# Fitting a minibinder to replication factor A protein 3

The site on replication factor A protein 3 from leotiomyceta posed a mixed chemical problem. Nonpolar side chains lay beside charged ones along a helix and its neighbouring loops, and covering such a surface means displacing water from groups that differ greatly in how readily they give it up.

Target sequence: MDQVTPRITSRYLDSFVGQVVMIVGKVAQLRGDTAVVDSDGNITAQLNRESHLTTGNAVQLIGKVNPDLSVKVMDSLDLGSGAAVDMGVYQALVEASHRVREIHF

Starting sequence of the 82-residue minibinder: SNNNIEIDPESLAEAIEKFAKSEEGKEVLSKPKLDEEEFVEGMHEALEDYYEENGLTEEEKEVVAEKYIKNVYDLLVAARQQ

Structure prediction before any mutation:
Amino acid sequence: MDQVTPRITSRYLDSFVGQVVMIVGKVAQLRGDTAVVDSDGNITAQLNRESHLTTGNAVQLIGKVNPDLSVKVMDSLDLGSGAAVDMGVYQALVEASHRVREIHF
Amino acid sequence: SNNNIEIDPESLAEAIEKFAKSEEGKEVLSKPKLDEEEFVEGMHEALEDYYEENGLTEEEKEVVAEKYIKNVYDLLVAARQQ
Repeated sequence: MDQVTPRITSRYLDSFVGQVVMIVGKVAQLRGDTAVVDSDGNITAQLNRESHLTTGNAVQLIGKVNPDLSVKVMDSLDLGSGAAVDMGVYQALVEASHRVREIHF
Repeated sequence: SNNNIEIDPESLAEAIEKFAKSEEGKEVLSKPKLDEEEFVEGMHEALEDYYEENGLTEEEKEVVAEKYIKNVYDLLVAARQQ
């Protein structure tokens, strides 16, 4: 098995429990050490001390999917307040990559 | 011209899937180099039902190419280079 971190959205959380995944989404809410990130649906992210998220910005998360379908964040990258179209395109390509093997993304 | 054309992510994902499952799409995607013109043309074909359902003009289809199809292409090219 290669070291590729699968890209997922909210609907794939239950298929990746116990695995490390990459999620790109918009930070909808910050509360203490948790965040809600919208990645084709809401994801609860359990932040660490190194996580610096900004409500309203796009973020790339790498983290492990918990049995309760929250994500324990290992790394985060603030992508800024970029255009919603780019995020929607990214998420559509992620979805297609899970539907067909011909899309390698 | 209506620059407010927005495709929802589900409709875009369905078009990408339709393209990738087609004979043309399989050929285009299997080549070592992803040819942009072949990709854009194939994606337009995959989006024909969307265009008809939403009544897009030829100018609006060009907006879709610039805002969506070429961005998908760029993401795929970038992913192949890693």

All structures and binding effects described here were computed, and none was measured. Each design was made from the working design, the best up to that point, and compared with it. Mutations always refer to the binder.

## Helix 1 against the target helix

The first design combined p.Leu12Lys and p.Ile16Lys. Frankly, the prediction looked like a large step backward. Binder Leu12 had rested against target Val89 and Ala92, and binder Ile16 against target Ala92, Leu93, Ala96 and Ile103. With both lysines present, no reliable binding arrangement emerged. Burying charges on this nonpolar surface was probably too costly, though neither mutation was tested alone.

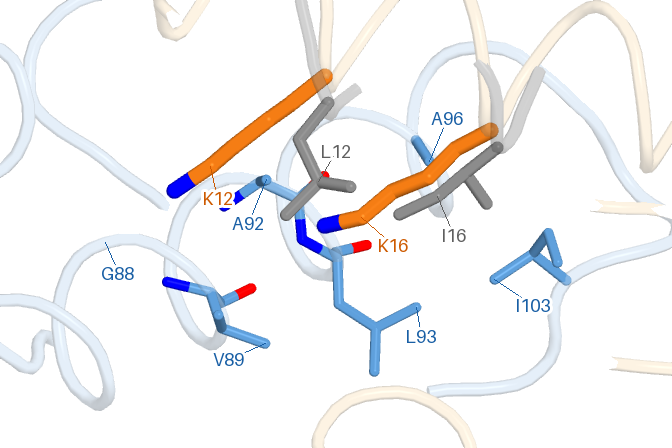
p.Leu12Lys and p.Ile16Lys are laid onto the earlier pose near target Val89, Ala92 and Leu93, with old side chains gray, new ones orange and target residues blue. These views use one predicted model apiece and draw its polar contacts as dashes; only those that persist from model to model count as bonds in the text.

The mutation p.Ile16Ala seemed to leave predicted affinity intact. Alanine only grazed target Ala96 and Ile103, giving up the isoleucine's contacts with target Ala92 and Leu93, and binder Leu29 lost target Ile103. A small nonpolar residue was evidently tolerable here, although the contacts did not explain why it cost so little. The working design kept isoleucine.

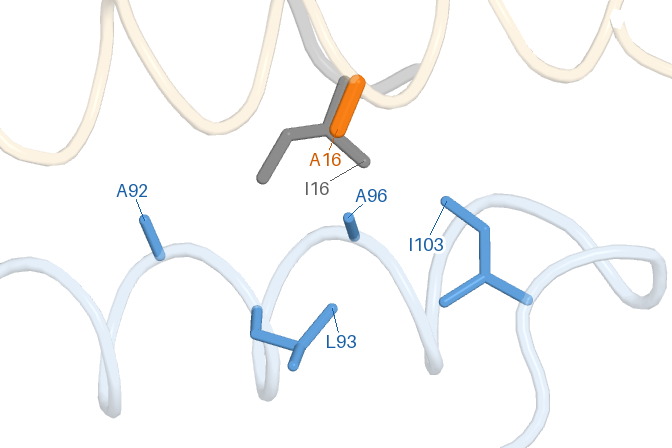
p.Ile16Ala is shown with target Ala92, Leu93, Ala96 and Ile103.

With p.Glu17Thr present, the binder's hold was predicted to stay about the same. Threonine still lay against target Arg99 and Val100, but lacked the glutamate's salt bridge to that arginine. Binder Ile16 also lost target Ile103. The salt bridge thus seemed dispensable in this setting, perhaps because water competes well for exposed charges. The mutation was not kept.

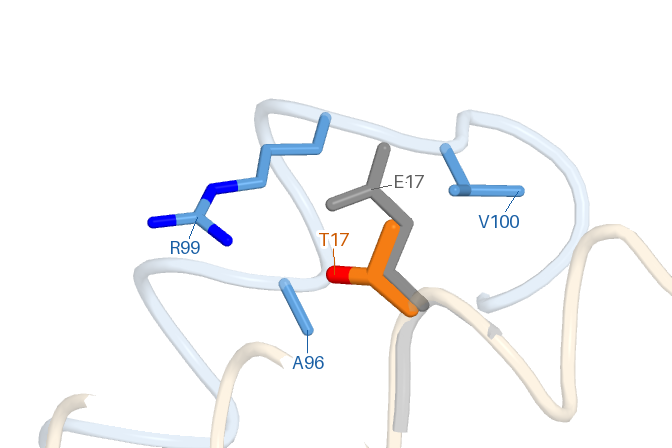
p.Glu17Thr is shown with target Ala96, Arg99 and Val100.

## Helix 4 and the early turns of helix 1

Together, p.Lys67Val and p.Val72Tyr appeared to impair modelled binding severely. On helix 4, binder Lys67 had only brushed target Val89, while binder Val72 sat against target Leu93. The mutant could not be placed with confidence and was set aside. A tyrosine ring may have been too bulky, or valine, a poor helix former, may have unsettled the helix at position 67.

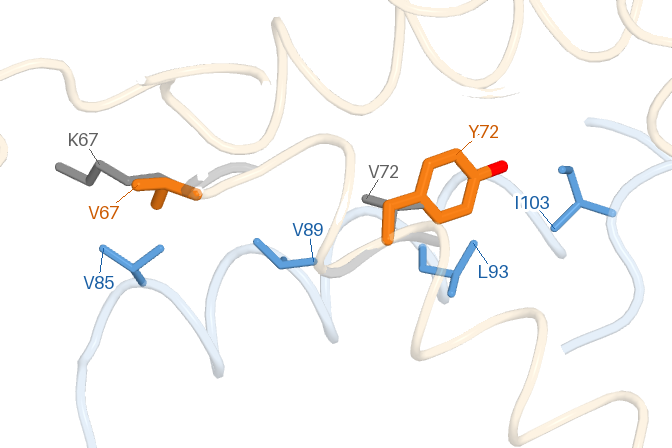
p.Lys67Val and p.Val72Tyr are laid onto the earlier pose near target Val85, Val89, Leu93 and Ile103.

Carrying p.Pro9Leu and p.Leu76Phe, the binder was expected to be little different from the working design. Position 9 traded target Gly88 for Gln91 and Ala92, and the phenylalanine kept target Leu93 while reaching Ile103. Meanwhile binder Ile16 lost target Ile103, and binder Lys26 and Leu29 lost target Glu102. Gains and losses may have cancelled, and neither mutation was retained.

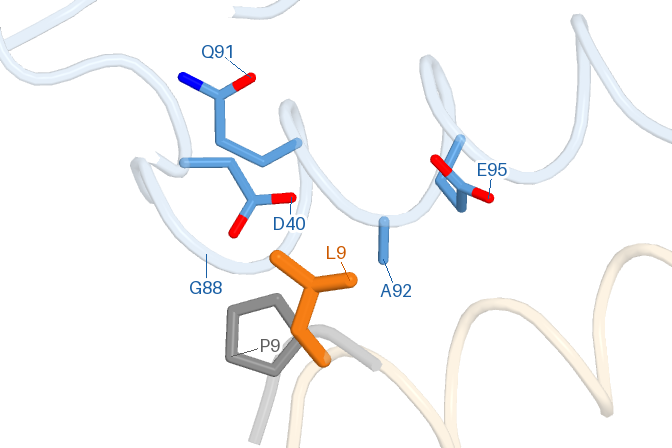
p.Pro9Leu is shown with target Gly88, Gln91 and Ala92.

The p.Ala13Val mutant looked like an improvement in the prediction. Alanine had touched target Ala92 and Glu95, and valine kept both while extending to Arg99. Its extra methyl groups plausibly filled space beside the arginine's hydrocarbon stem, since even charged residues offer nonpolar surface. Elsewhere, binder Asn71 gained a hydrogen bond to target Asp86, and binder Pro9 left target Gly88. This became the working design.

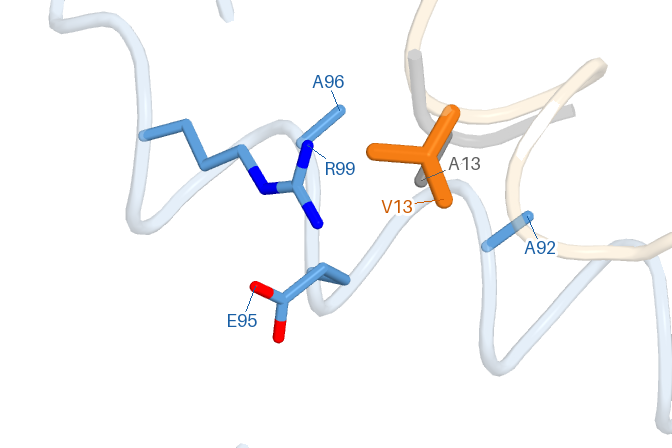
p.Ala13Val is shown with target Ala92, Glu95, Ala96 and Arg99.

With p.Leu75Asp and p.Leu76Lys in place, the binder's hold was predicted to loosen greatly. Binder Leu75 had covered target Val89, Tyr90, Leu93 and Phe105, and binder Leu76 had also met target Leu93. The mutant adopted a different pose, in which the aspartate formed a salt bridge with target Arg7 and the lysine lay against target Phe105, hydrogen bonding to its backbone. These polar contacts apparently could not repay the lost hydrophobic burial, and both leucines stayed.

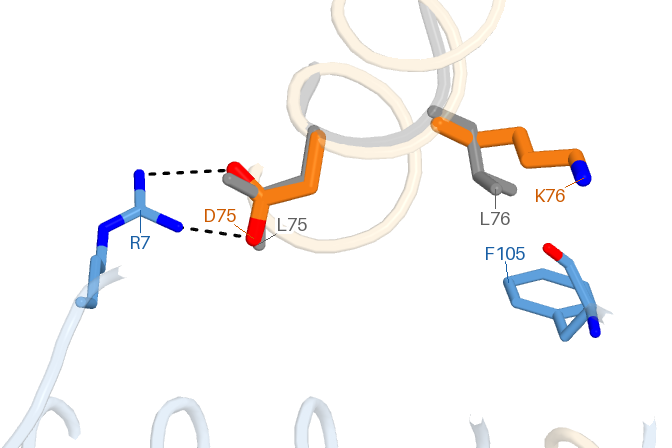
p.Leu75Asp and p.Leu76Lys are shown with target Arg7 and Phe105, the old binder laid onto the new pose.

## Helices 2 and 4 near the target loops

The pair p.Lys26His and p.Lys67Met appeared to have no real effect on computed binding. Histidine lay against target Glu102 as lysine had, and position 67 exchanged a glancing contact with target Val89 for packing against Val85. That nonpolar contact may have been too peripheral to matter. Neither mutation was carried forward.

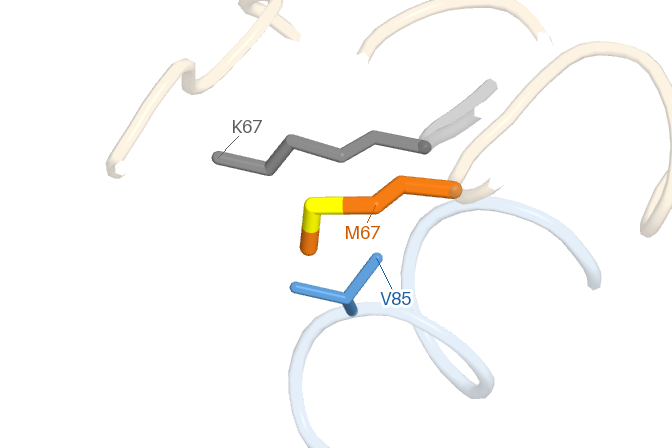
p.Lys67Met is shown with target Val85.

Carrying p.Lys26Glu, the binder was probably no different in predicted strength from the working design. Where lysine had touched target Glu102, glutamate now brought a like charge close to it. Repulsion would be the textbook expectation, but solvent may have screened it. Position 26 seemed permissive, and it remained lysine.

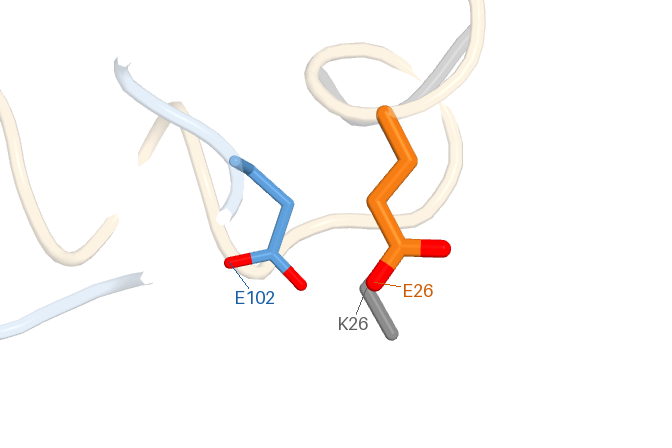
p.Lys26Glu is shown with target Glu102.

The p.Ala79Leu mutant looked, as modelled, like a long step backward and was dropped. Leucine touched target Phe105 as alanine had, and binder Arg80 gained contact with that ring and hydrogen bonds to the backbone of target Glu102 and His104. However, binder Ile16 lost target Leu93, binder Leu75 lost target Phe105, and binder Asn71 lost its hydrogen bond to target Asp86. The added bulk probably favored contacts at the edge at the expense of central packing.

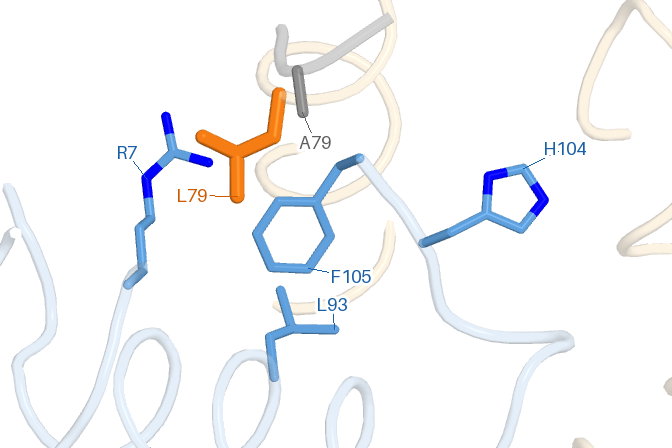
p.Ala79Leu is shown with target Arg7, Leu93, His104 and Phe105.

The mutation p.Tyr68Leu seemed to leave computed affinity much as it was. Tyrosine had leaned on target Val89, which leucine scarcely reached, and binder Leu75 lost the same valine. The aromatic ring therefore seemed to contribute little, although the working design retained it.

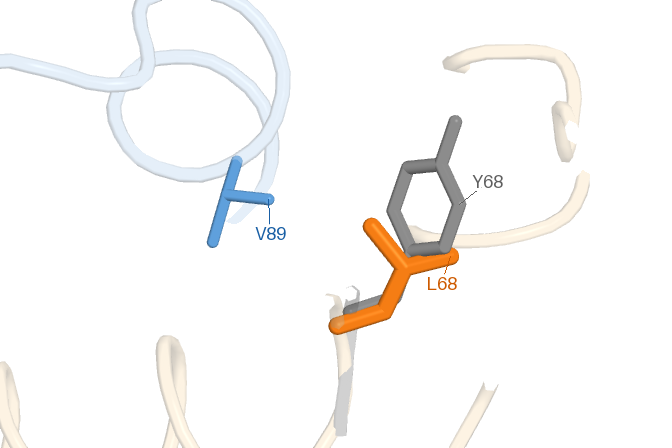
p.Tyr68Leu is shown with target Val89.

## The middle of helix 1 and the supporting scaffold

With p.Ile16Ser and p.Glu17Lys present, the binder's hold was expected to loosen sharply. Binder Ile16 had contacted target Leu93, Ala96 and Ile103, while binder Glu17 lay against target Val100 and paired with Arg99. No dependable pose was found for the mutant, which was discarded. Serine would put a hydroxyl on nonpolar surface, and lysine a positive charge beside arginine. Either or both could have been responsible.

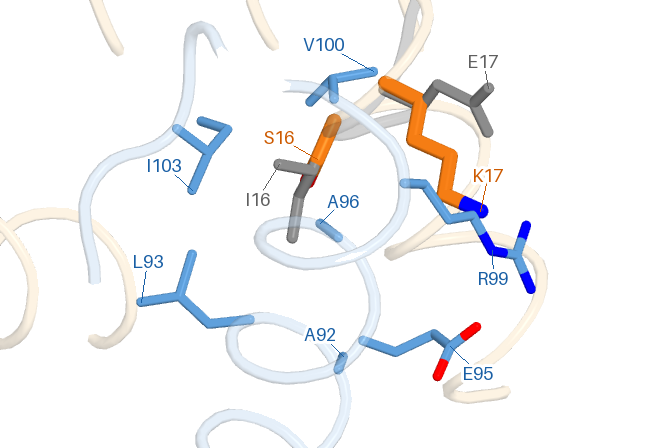
p.Ile16Ser and p.Glu17Lys are laid onto the earlier pose near target Leu93, Ala96, Arg99, Val100 and Ile103.

The combination of p.Asp35Thr and p.Glu38Gly appeared to improve predicted binding greatly. Neither binder position, 35 in a loop or 38 in helix 3, made lasting contact with the target before or after. Yet binder Ile16 switched from target Ile103 to Phe105, which binder Ala20 also reached. Binder Lys26 and Leu29 left target Glu102, the lysine moving to target Ile103. Removing negative charge or adding flexibility may have let the helices settle differently, but the contacts did not establish a cause or separate the mutations. Both joined p.Ala13Val in the working design.

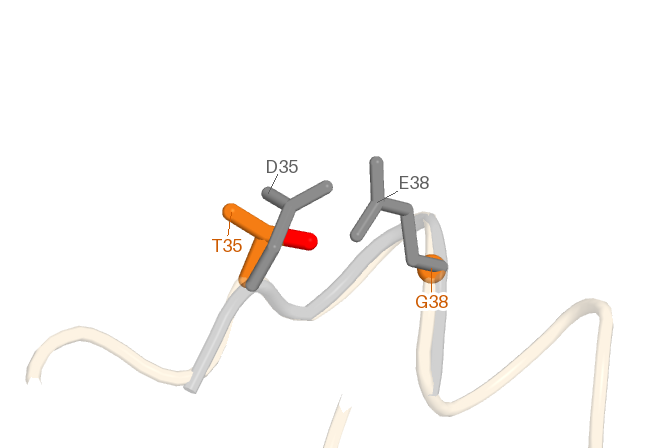
p.Asp35Thr and p.Glu38Gly are shown with the old binder laid onto the new pose and no target residue near enough to draw.

Carrying p.Ile16Thr and p.Asn71Ser, the binder was predicted to be far weaker than the working design. Binder Ile16 had been nestled among target Ala92, Leu93, Ala96 and Phe105, with binder Asn71 against target Val89. The mutant gave no trustworthy pose and was not kept. A penalty for polarity at position 16 would fit the lysine, serine and threonine designs as well as the tolerated alanine, but each polar replacement had come with a second mutation.

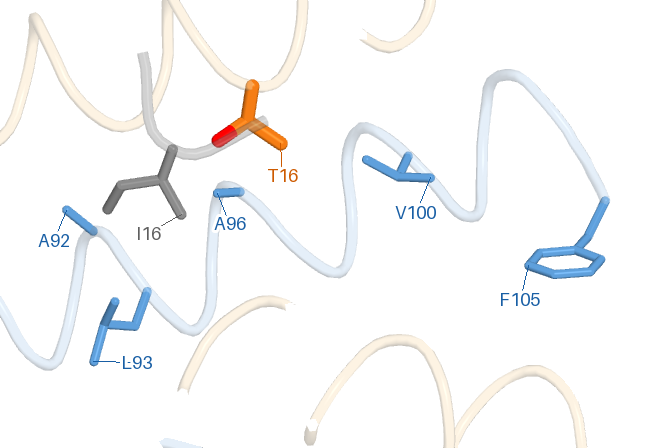
p.Ile16Thr is shown with target Ala92, Leu93, Ala96, Val100 and Phe105.

## Around target Arg99 and the terminal loop

The p.Val13Trp mutant looked like a major setback in the calculations. Tryptophan kept the valine's contacts with target Ala92, Glu95 and Arg99 but lost Ala96. Binder Glu10 also lost its salt bridge to target Arg99, and binder Ile16 and Ala20 came away from target Phe105. The series at position 13 suggested a size optimum, with alanine leaving room unused and tryptophan displacing its neighbours. Valine stayed.

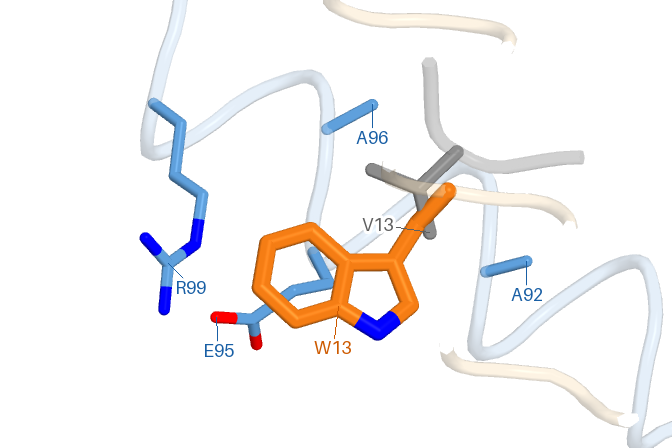
p.Val13Trp is shown with target Ala92, Glu95, Ala96 and Arg99.

On helix 2, p.Leu29Phe seemed to diminish modelled affinity markedly. Leucine had rested on target Phe105, whereas phenylalanine met target Ile103. Binder Lys26 lost that isoleucine, and binder Ile16 and Ala20 lost target Phe105. Binder Tyr68, Val72 and Leu75 gained target Val89, Leu93 and Phe105, respectively, apparently without compensating. The ring probably disturbed the fit around the target's terminal loop, and leucine was retained.

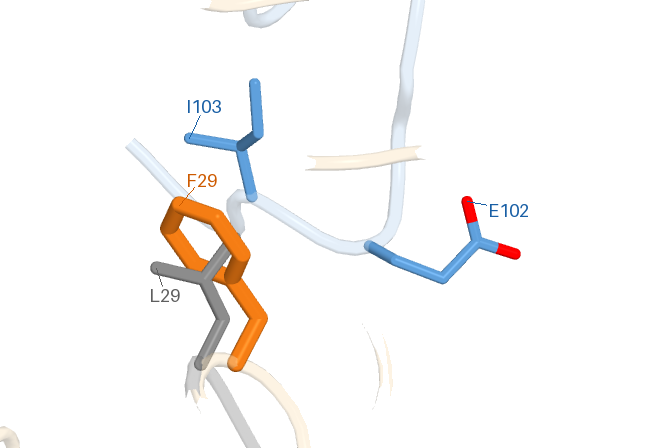
p.Leu29Phe is shown with target Glu102 and Ile103, the old binder laid onto the new pose.

Once p.Glu17Met was present, the binder's computed hold loosened greatly, and the mutation was not adopted. Methionine kept contact with target Arg99 and Val100 and added Ala96, but could not form the salt bridge. The pose shifted: binder Glu10 lost its own bridge to target Arg99, binder Val13 left that arginine, and binder Ile16 left target Phe105, while binder Tyr68 and Val72 gained target Val89 and Leu93, respectively. Because threonine had been tolerated here, lost charge alone was an incomplete explanation. The long nonpolar chain may have drawn the helix out of place, or this working design may have depended more on the bridge.

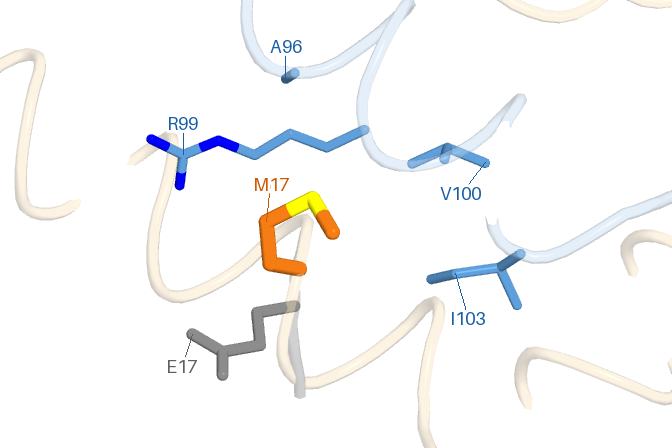
p.Glu17Met is shown with target Ala96, Arg99, Val100 and Ile103, the old binder laid onto the new pose.

## The whole interface

The best design overall carried p.Ala13Val, p.Asp35Thr and p.Glu38Gly. It was predicted to bind far better than the start, and its interface was modelled with confidence.

Final sequence: SNNNIEIDPESLVEAIEKFAKSEEGKEVLSKPKLTEEGFVEGMHEALEDYYEENGLTEEEKEVVAEKYIKNVYDLLVAARQQ

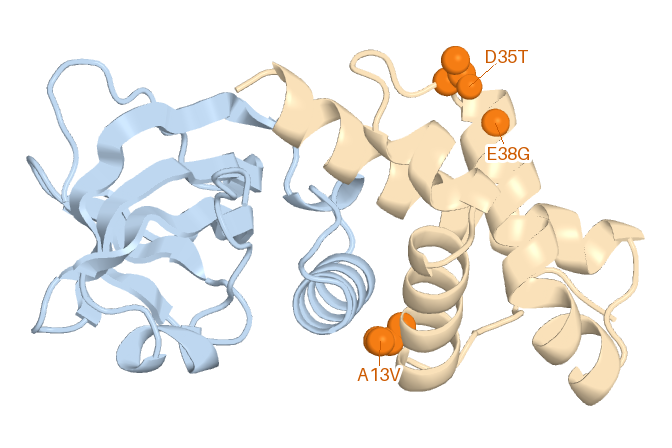
The whole final complex is shown with the target pale blue, the binder pale orange and the side chains that differ from the start as orange spheres.

The predictions favored a closely fitted nonpolar centre. Binder Leu12, Val13 and Ile16 followed the target helix around Ala92, while binder Leu75 and Leu76 covered target Leu93. Binder Ile16, Ala20, Leu29 and Leu76 gathered around target Phe105. Polar contacts bordered this centre, with binder Glu10 and Glu17 pairing with target Arg99, and the end of the binder chain hydrogen bonding to target Arg7, Gln60 and Asp75.

On the binder, the predictions preferred valine at 13, a nonpolar residue at 16, glutamate over methionine at 17, leucine at 29 and a small side chain at 79. They also favored Thr35 with Gly38, away from the contact surface, while positions 26 and 68 tolerated the replacements tried. They disfavored excess bulk at 13, 29 and 79 and, on the evidence of paired mutations only, tyrosine at 72 and polar or charged residues at 12, 16, 75 and 76.